A lone tyrosine sits among the small hydrophobic side chains of this binding site, in a stretch of surface that also carries several lysines and arginines. The target is a bacterial HTH gntR-type domain-containing protein, and the binder is a helical miniprotein of 72 residues.

Target sequence: MIIEIDFNSDEALYLQLRNQIILGIATARIREGDELPSVRQLAGDIGINMHTVNKAYAVLKQEGFVKVDRRRGAVIAIDTDRAETIRELRKELKVILAKVSCKNISREEVHALIDEIYEDYGGID

Starting binder: MLKLTKKEKEELKYIIEEQKEFKELYEAIEKGISEKEYNKKYYKLIEKEPDIAWAIFYAYLKYLKQKKERNQ

The predicted pose of the binder on its target:
């Protein structure tokens, strides 16, 4: 698994890790049933501390992307809560769309951007 | 006070039943552990069993969320 961390970013390291795993799932580079590396192995490979990896894994489980397996540890498992997912999406989109609207990015431009991003994901309709 | 689904309990069962320190921390979370006491116990666990300690951290996050919801 290829994980790239930007140590110069303002984004917290655990969020970068969490985001790359989610993006890997969305682009089918990481699949349901795949085993994530052990916390110790991943921390060593990337050069971050184990607490950061632990936090990323716990958040991924909280968000419904990972389960605990007795033999394999952290395993990719997608748990869909549609109502919760849509509620969280609405909350974040409100601010994102307000920002782009204030800067005169049209609805049509936003729709085209969404379509472009989804070209990379396997889960479209 | 901590409420887990049946599925979540099954996922955590082997950790809680097989590891005394995990069971003790889980039970303390259910009873309402303070943040200071949680951090002290948790960091000892991560040094010993880092590859499964994150599952107990998940239970703590859920406890905090449920506590916040009851206080609103």
């Amino acid at each position: 698994m290829i994980i790239e961390i930007d140590f110069n970013s303002d984004e917290a390291l655990y969020l970068q890790l969490r985001n790359q795993i989610i993006l890997g799932i969305a682009t089918a580079r990481i699949r349901e049933g795949d085993e994530l590396p052990s916390v110790r192995q991943l921390a060593g490979d990337i050069g971050i501390n184990m607490h950061t990896v632990n936090k990323a894994y716990a958040v991924l489980k909280q968000e419904g992307f990972v389960k605990v397996d007795r033999r394999r540890g952290a395993v990719i498992a997608i748990d869909t809560d549609r109502a919760e997912t849509i509620r969280e999406l609405r909350k974040e989109l409100k601010v994102i769309l307000a920002k782009v609207s204030c800067k005169n990015i049209s609805r049509e431009e936003v729709h085209a951007l969404i379509d472009e991003i989804y070209e990379d994901y396997g889960g479209i309709d | 006070m901590l409420k887990l689904t049946k599925k979540e309990k099954e996922e955590l069962k082997y950790i809680i039943e097989e590891q005394k320190e995990f069971k003790e921390l889980y039970e303390a979370i259910e009873k309402g552990i303070s943040e200071k006491e949680y951090n002290k116990k948790y960091y000892k666990l991560i040094e010993k069993e880092p590859d499964i300690a994150w599952a107990i951290f998940y239970a703590y996050l859920k406890y905090l969320k449920q506590k916040k919801e009851r206080n609103q």

All structures and binding effects here come from prediction, and none from a laboratory experiment.

At the start, the binder's helix 4 lays W54 against that tyrosine, target Y57, while helices 1 and 3 add flanking contacts. Each trial modifies the incumbent, meaning the best design so far, and is judged against it. Residues belong to the binder unless marked as the target's.

## Trial 1: positions 14 and 47

Y to E at position 14 with E to D at position 47 is predicted to be about neutral, so the incumbent stays. Y14 in helix 1 lies against target V68, D69 and R70 and hydrogen-bonds to that arginine's backbone, while E47 only grazes target R40. The variant has no reliable pose, so it is unclear what replaces these contacts.

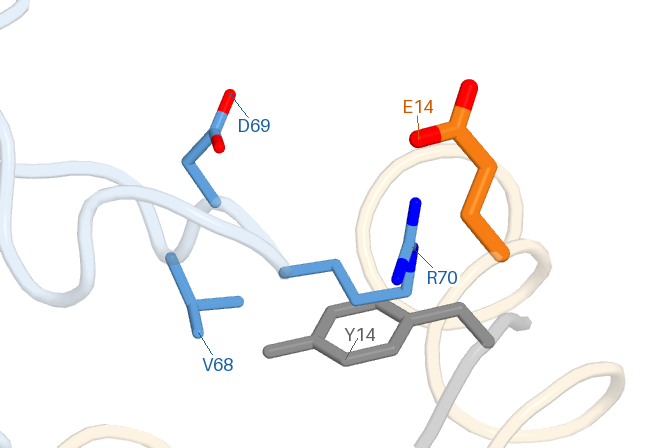
Y to E at position 14, with the old side chain gray, the new one orange, and target V68, D69 and R70 blue. Throughout, dashed lines are the polar contacts of just the one model drawn; the discussion ignores those that don't recur across predictions.

## Trial 2: positions 46 and 53

I to Y at position 46 with A to E at position 53 ranks worse. I46 in helix 3 rests on target M50, H51 and N54, and A53 in helix 4 just reaches the same asparagine. Both replacements are larger, so crowding is plausible, although the variant's placement is uncertain.

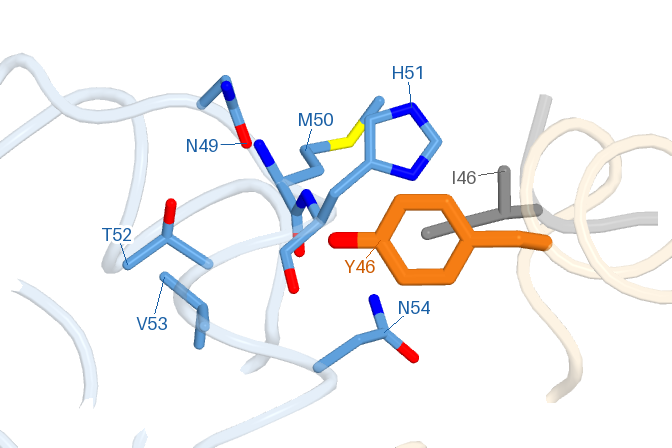
I to Y at position 46, overlaid on the incumbent's pose near target M50, H51 and N54.

## Trial 3: positions 18 and 54

E to S at position 18 plus W to V at position 54 comes out behind in the prediction. E18 forms a salt bridge with target R70, and W54 spans target N54, Y57, A58, K61, V66, V68 and A74. No dependable pose emerges, but serine lacks the charge and valine probably covers too little of that surface.

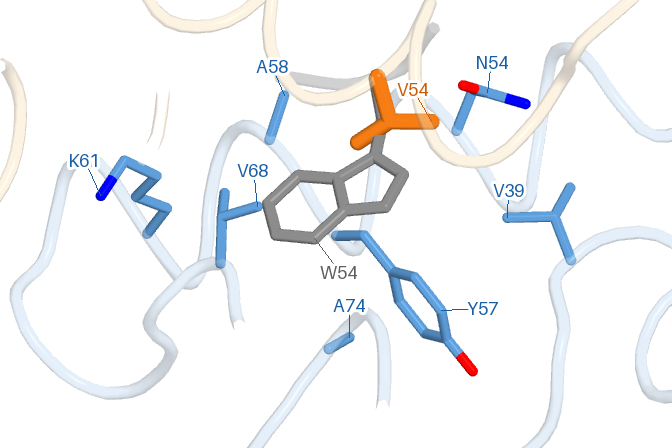
W to V at position 54, overlaid on the incumbent's pose near target Y57, V68 and A74.

## Trial 4: positions 14 and 58

Y to E at position 14 with Y to F at position 58 ranks better and becomes the incumbent. E14 retains only the packing against target R70, while F58 meets target A58, K61 and Q62 just as the tyrosine did. Shedding the hydroxyl may make the ring easier to bury, but the contacts do not explain the gain, and neither substitution is tested alone.

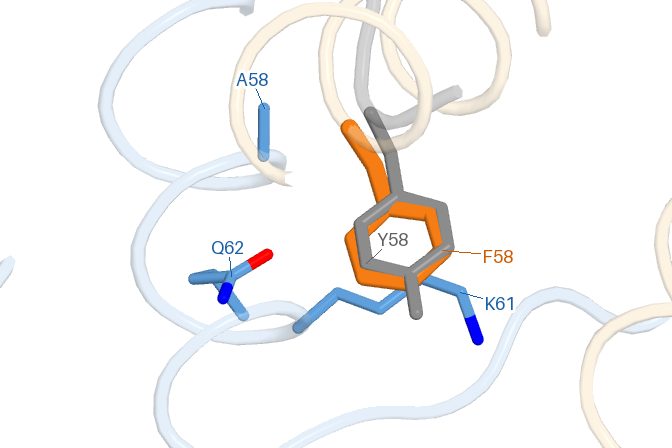
Y to F at position 58 beside target A58, K61 and Q62.

## Trial 5: positions 15 and 58

With I to E at position 15 and F to P at position 58, the binder is predicted to bind far more weakly and cannot be placed reliably. Glutamate puts a charge where I15 touched target V68. Proline removes the ring covering target A58, K61 and Q62 and, having no backbone NH, probably distorts helix 4.

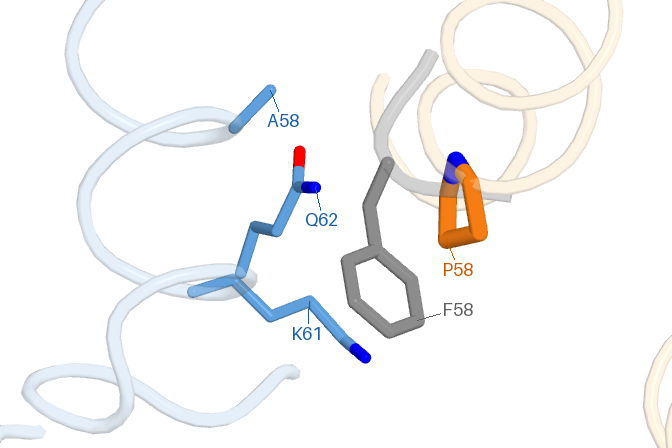
F to P at position 58 beside target A58, K61 and Q62.

## Trial 6: positions 46 and 51

I to T at position 46 with D to E at position 51 ranks far worse. I46 contacts target H51 and N54, and D51 hydrogen-bonds to the backbone of target V39 and R40. Threonine offers less nonpolar surface, while glutamate keeps the charge but reaches farther. Without a trustworthy pose, the loss cannot be pinned on either.

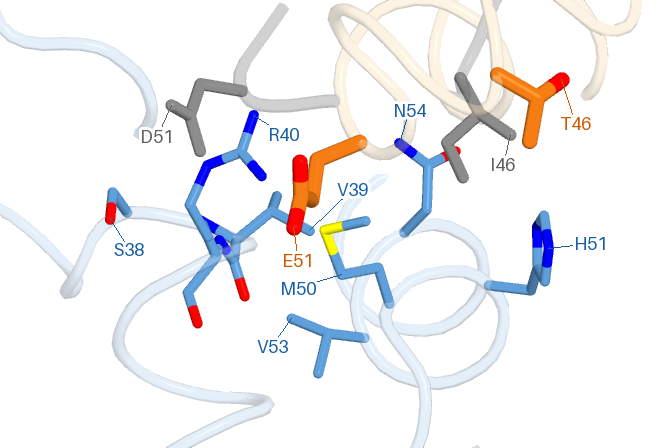
D to E at position 51 and I to T at position 46, overlaid on the incumbent's pose near target V39, R40, H51 and N54.

## Trial 7: positions 50 and 62

P to V at position 50 plus K to H at position 62 is predicted to be strongly deleterious, leaving the pose unresolved. P50 sits against target R40 and M50, and its backbone hydrogen-bonds to target N54, whereas K62 only brushes target Q62. Proline suits the start of a helix, so replacing it may loosen this end of helix 4.

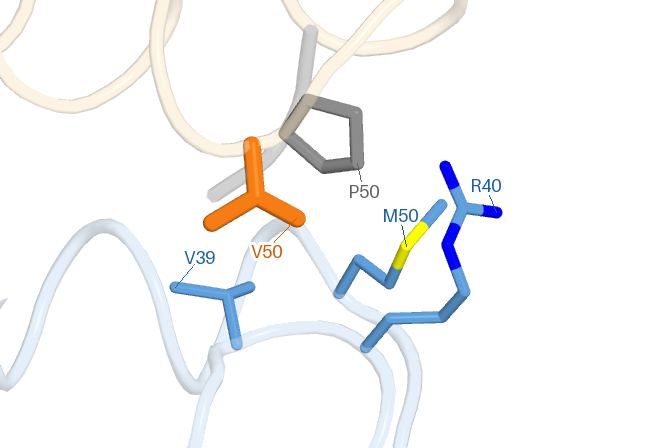
P to V at position 50, overlaid on the incumbent's pose near target V39, R40 and M50.

## Trial 8: positions 46 and 50

I to Q at position 46 with P to M at position 50 comes out far behind in the prediction. Two compact residues that lay against target R40, M50, H51 and N54 give way to long, flexible ones. That may spoil a close fit, though the new arrangement is uncertain.

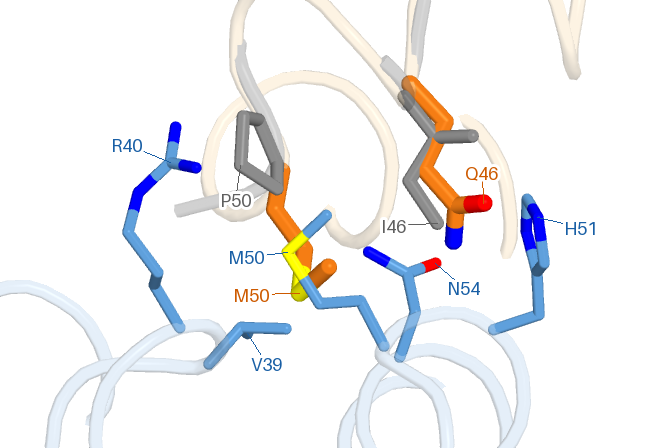
P to M at position 50 and I to Q at position 46, overlaid on the incumbent's pose near target R40, M50, H51 and N54.

## Trial 9: positions 51 and 62

D to N at position 51 with K to R at position 62 ranks far worse, with no credible pose. Arginine preserves the charge at a marginal contact with target Q62. Asparagine neutralizes the group bonded to the backbone of target V39 and R40, which makes it the likelier cause, since a carboxylate is the stronger acceptor for backbone NH groups.

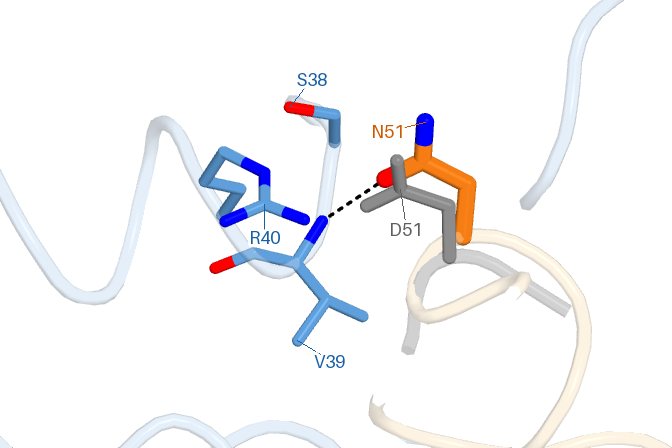
D to N at position 51 beside target S38, V39 and R40.

## Trial 10: positions 11 and 54

E to M at position 11 plus W to F at position 54 is predicted to bind much more weakly. Methionine cannot keep E11's salt bridge to target K61, and phenylalanine offers a smaller ring to the patch around target Y57 and V68. Either could matter, and the pose is too uncertain to decide.

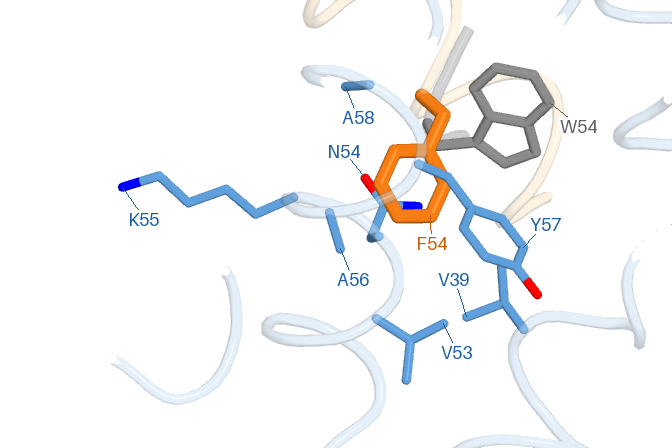
W to F at position 54, overlaid on the incumbent's pose near target N54, Y57 and A58.

## Trial 11: positions 53 and 55

A to Q at position 53 with A to L at position 55 ranks far worse. These alanines flank W54, with A53 skimming target N54 and A55 touching target V68. The variant finds no convincing placement, perhaps because one or both larger side chains keep helix 4 from seating.

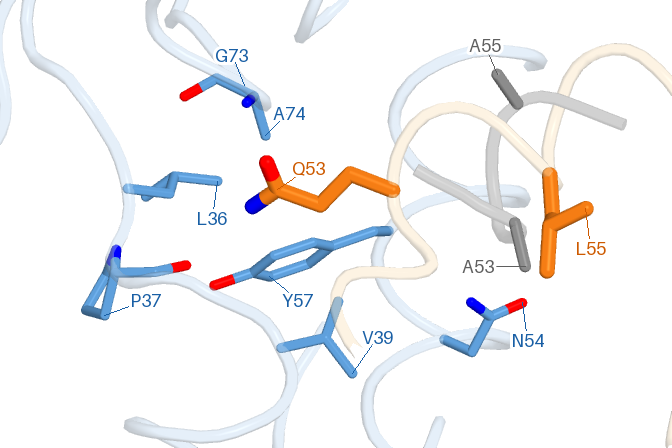
A to Q at position 53 and A to L at position 55, overlaid on the incumbent's pose near target V39, N54, Y57 and A74.

## Trial 12: positions 53 and 55

A to G at position 53 with A to I at position 55 ranks far better, and both carry forward. G53 still skims target N54, and I55 contacts target V68. W54 gains packing against target V39 and a hydrogen bond from its own backbone to target N54, while I15 loses target V68 and I46 loses target N54. Glycine may let the helix settle closer while isoleucine fills space beside the valine, but the credit belongs to the pair.

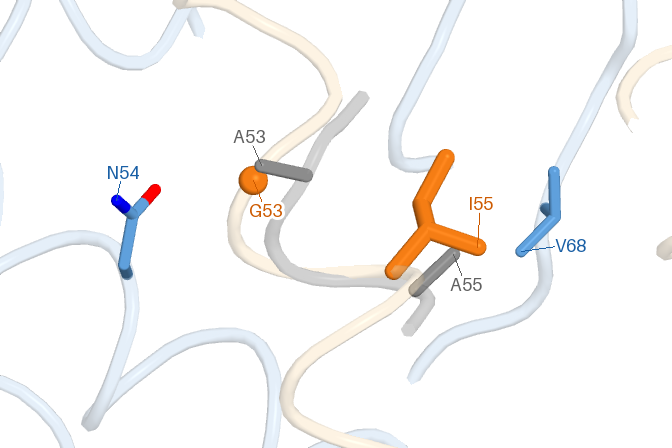
A to I at position 55 and A to G at position 53 beside target N54 and V68.

## Trial 13: positions 49 and 54

E to K at position 49 plus W to F at position 54 comes out far behind in the prediction. Loop position 49 has no lasting target contact in either form. F54 keeps most of the tryptophan's partners, trading target V39 for target A58, while I15 regains target V68 and I55 reaches target K61. The smaller ring probably fills the site less well, though the charge reversal could contribute.

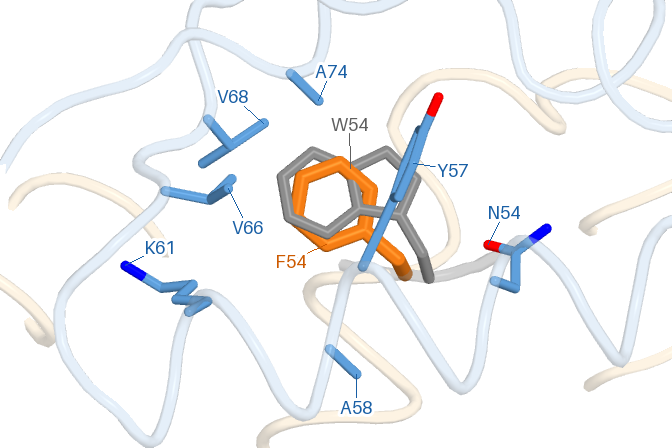
W to F at position 54 among target N54, Y57, A58, K61, V66, V68 and A74.

## Trial 14: positions 18 and 54

E to N at position 18 with W to F at position 54 is predicted to be strongly deleterious. N18 still touches target R70 but loses the salt bridge, and F54 again exchanges target V39 for target A58. Lost charge pairing and poorer filling may both count.

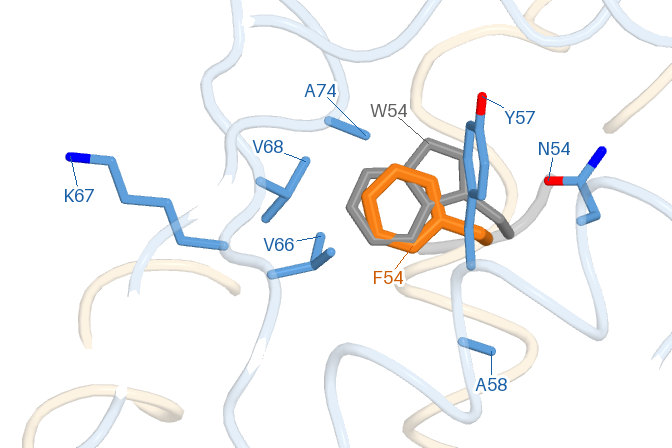
W to F at position 54 among target Y57, A58, V66, V68 and A74.

## Trial 15: positions 14 and 51

E to D at position 14 with D to I at position 51 ranks far worse and yields no reliable pose. In the incumbent, E14 forms a salt bridge with target R70, and D51 engages both the backbone and the charge of target R40. Aspartate shortens the reach at position 14, and isoleucine's side chain can make neither polar interaction, probably the greater loss.

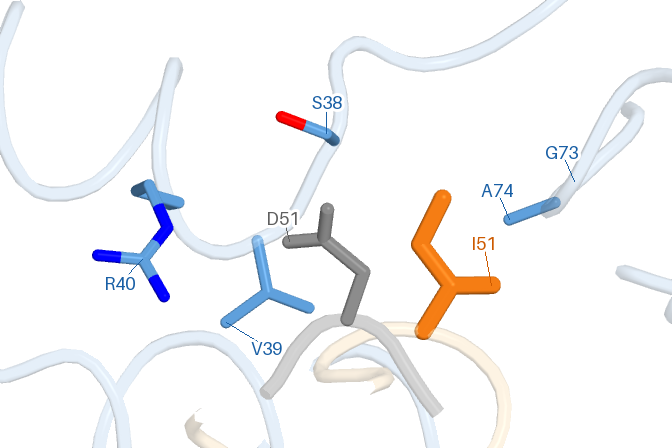
D to I at position 51 near target S38, V39 and R40.

## Trial 16: positions 14 and 51

E to Y at position 14 with D to E at position 51 is predicted to bind more tightly and becomes the incumbent. The restored Y14 gives up the salt bridge but lies against target V68 and R70. E51 also loses a salt bridge, yet hydrogen-bonds to the backbone of both target V39 and R40 and rests against target S38 and V39. Elsewhere, L61 picks up target A58 and W54 leaves target V39.

The same glutamate was part of a large loss in trial 6, so its value seems to depend on its surroundings, or T46 was responsible there.

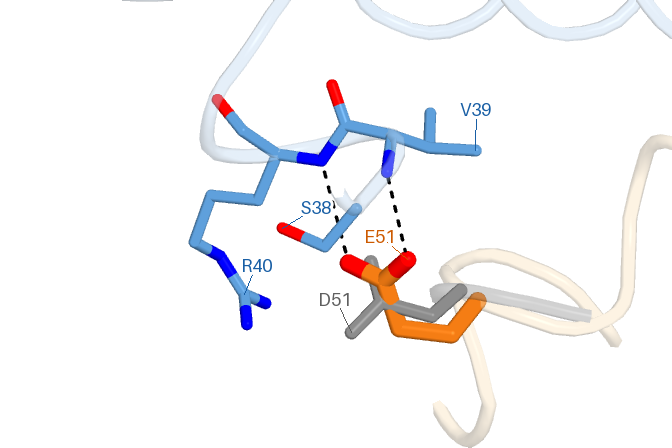
D to E at position 51 beside target S38, V39 and R40.

## Trial 17: positions 54 and 57

W to F at position 54 plus F to Y at position 57 ranks far worse. Either ring at binder position 57 contacts target H51, K55 and A58. F54 gains target A58 but loses target K61 and V66, and Y14 slips off target V68. Reduced coverage is the likelier explanation, although the added hydroxyl may also cost something.

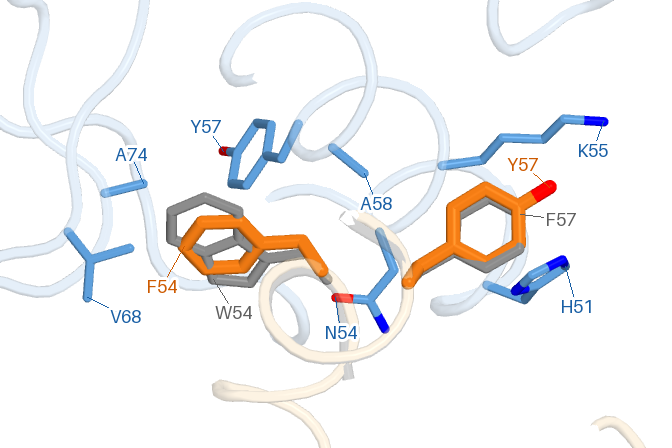
W to F at position 54 and F to Y at position 57 near target H51, K55, Y57, A58 and V68.

## Trial 18: positions 14 and 54

Y to D at position 14 with W to F at position 54 comes out far behind in the prediction. D14 forms a salt bridge with target R70 but no longer reaches target V68. F54 again loses target K61 and V66, and Y42 loses its hydrogen bond to target N54. New contacts, including Y43 against target H51, apparently fail to compensate.

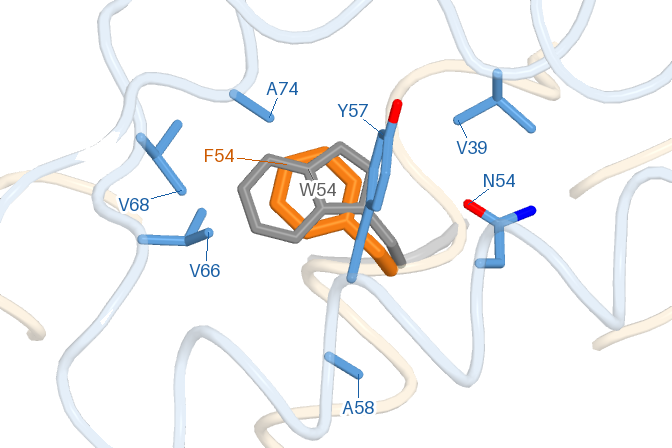
W to F at position 54 near target N54, Y57, V66, V68 and A74.

## Trial 19: positions 53 and 54

G to N at position 53 with W to M at position 54 is predicted to bind far more weakly. Asparagine adds bulk beside target N54, and a flexible chain replaces the broad ring against target Y57, V66 and V68. Crowding and lost packing are both plausible, but there is no firm pose to check.

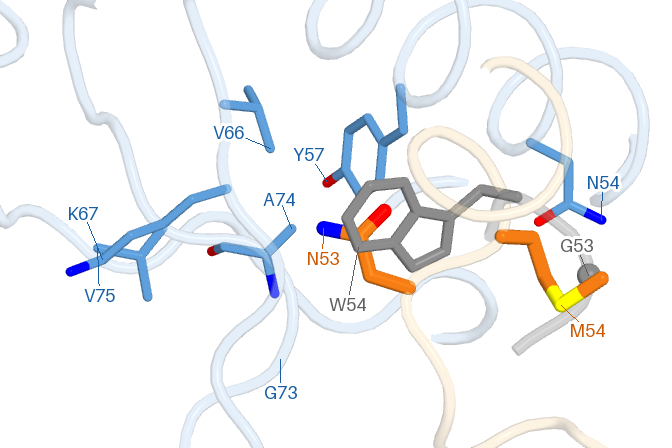
W to M at position 54 and G to N at position 53, overlaid on the incumbent's pose near target N54, Y57, V66 and A74.

## What the target wants

The best design overall comes from trial 16: MLKLTKKEKEELKYIIEEQKEFKELYEAIEKGISEKEYNKKYYKLIEKEPEIGWIIFFAYLKYLKQKKERNQ

It differs from the start by E51, G53, I55 and F58, ranks far better, and has a confidently predicted interface.

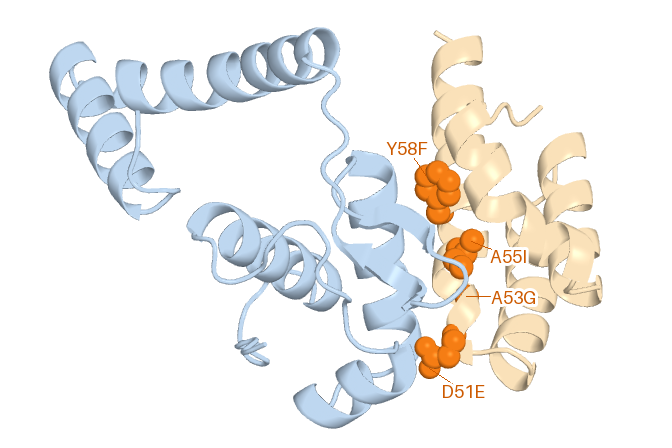
The whole final complex, with the target pale blue, the binder pale orange, and side chains that differ from the start as orange spheres.

The predictions favor an interface built on helix 4, with tryptophan at position 54 covering the patch around target Y57, V66, V68 and A74. They favor an acid at position 51 for the backbone of target V39 and R40, and glycine at 53 paired with isoleucine at 55. P50 rests on target M50, and phenylalanines at 57 and 58 cover the helix around target A58. At the edges, the best design pairs E11 with target K61 and E18 with target R70, lays Y14 across target V68 and R70, and hydrogen-bonds Y42 to target H51 and N54. Position 14 appears tolerant, since both tyrosine and glutamate occur in improved designs.

The predictions disfavor variants with a smaller residue at 54, an uncharged one at 51, a side chain larger than alanine at 53, proline at 58, or the tested replacements for I46 and P50. Because every substitution comes with a partner, the firmest of these preferences are those that recur across pairings, above all the one for W54.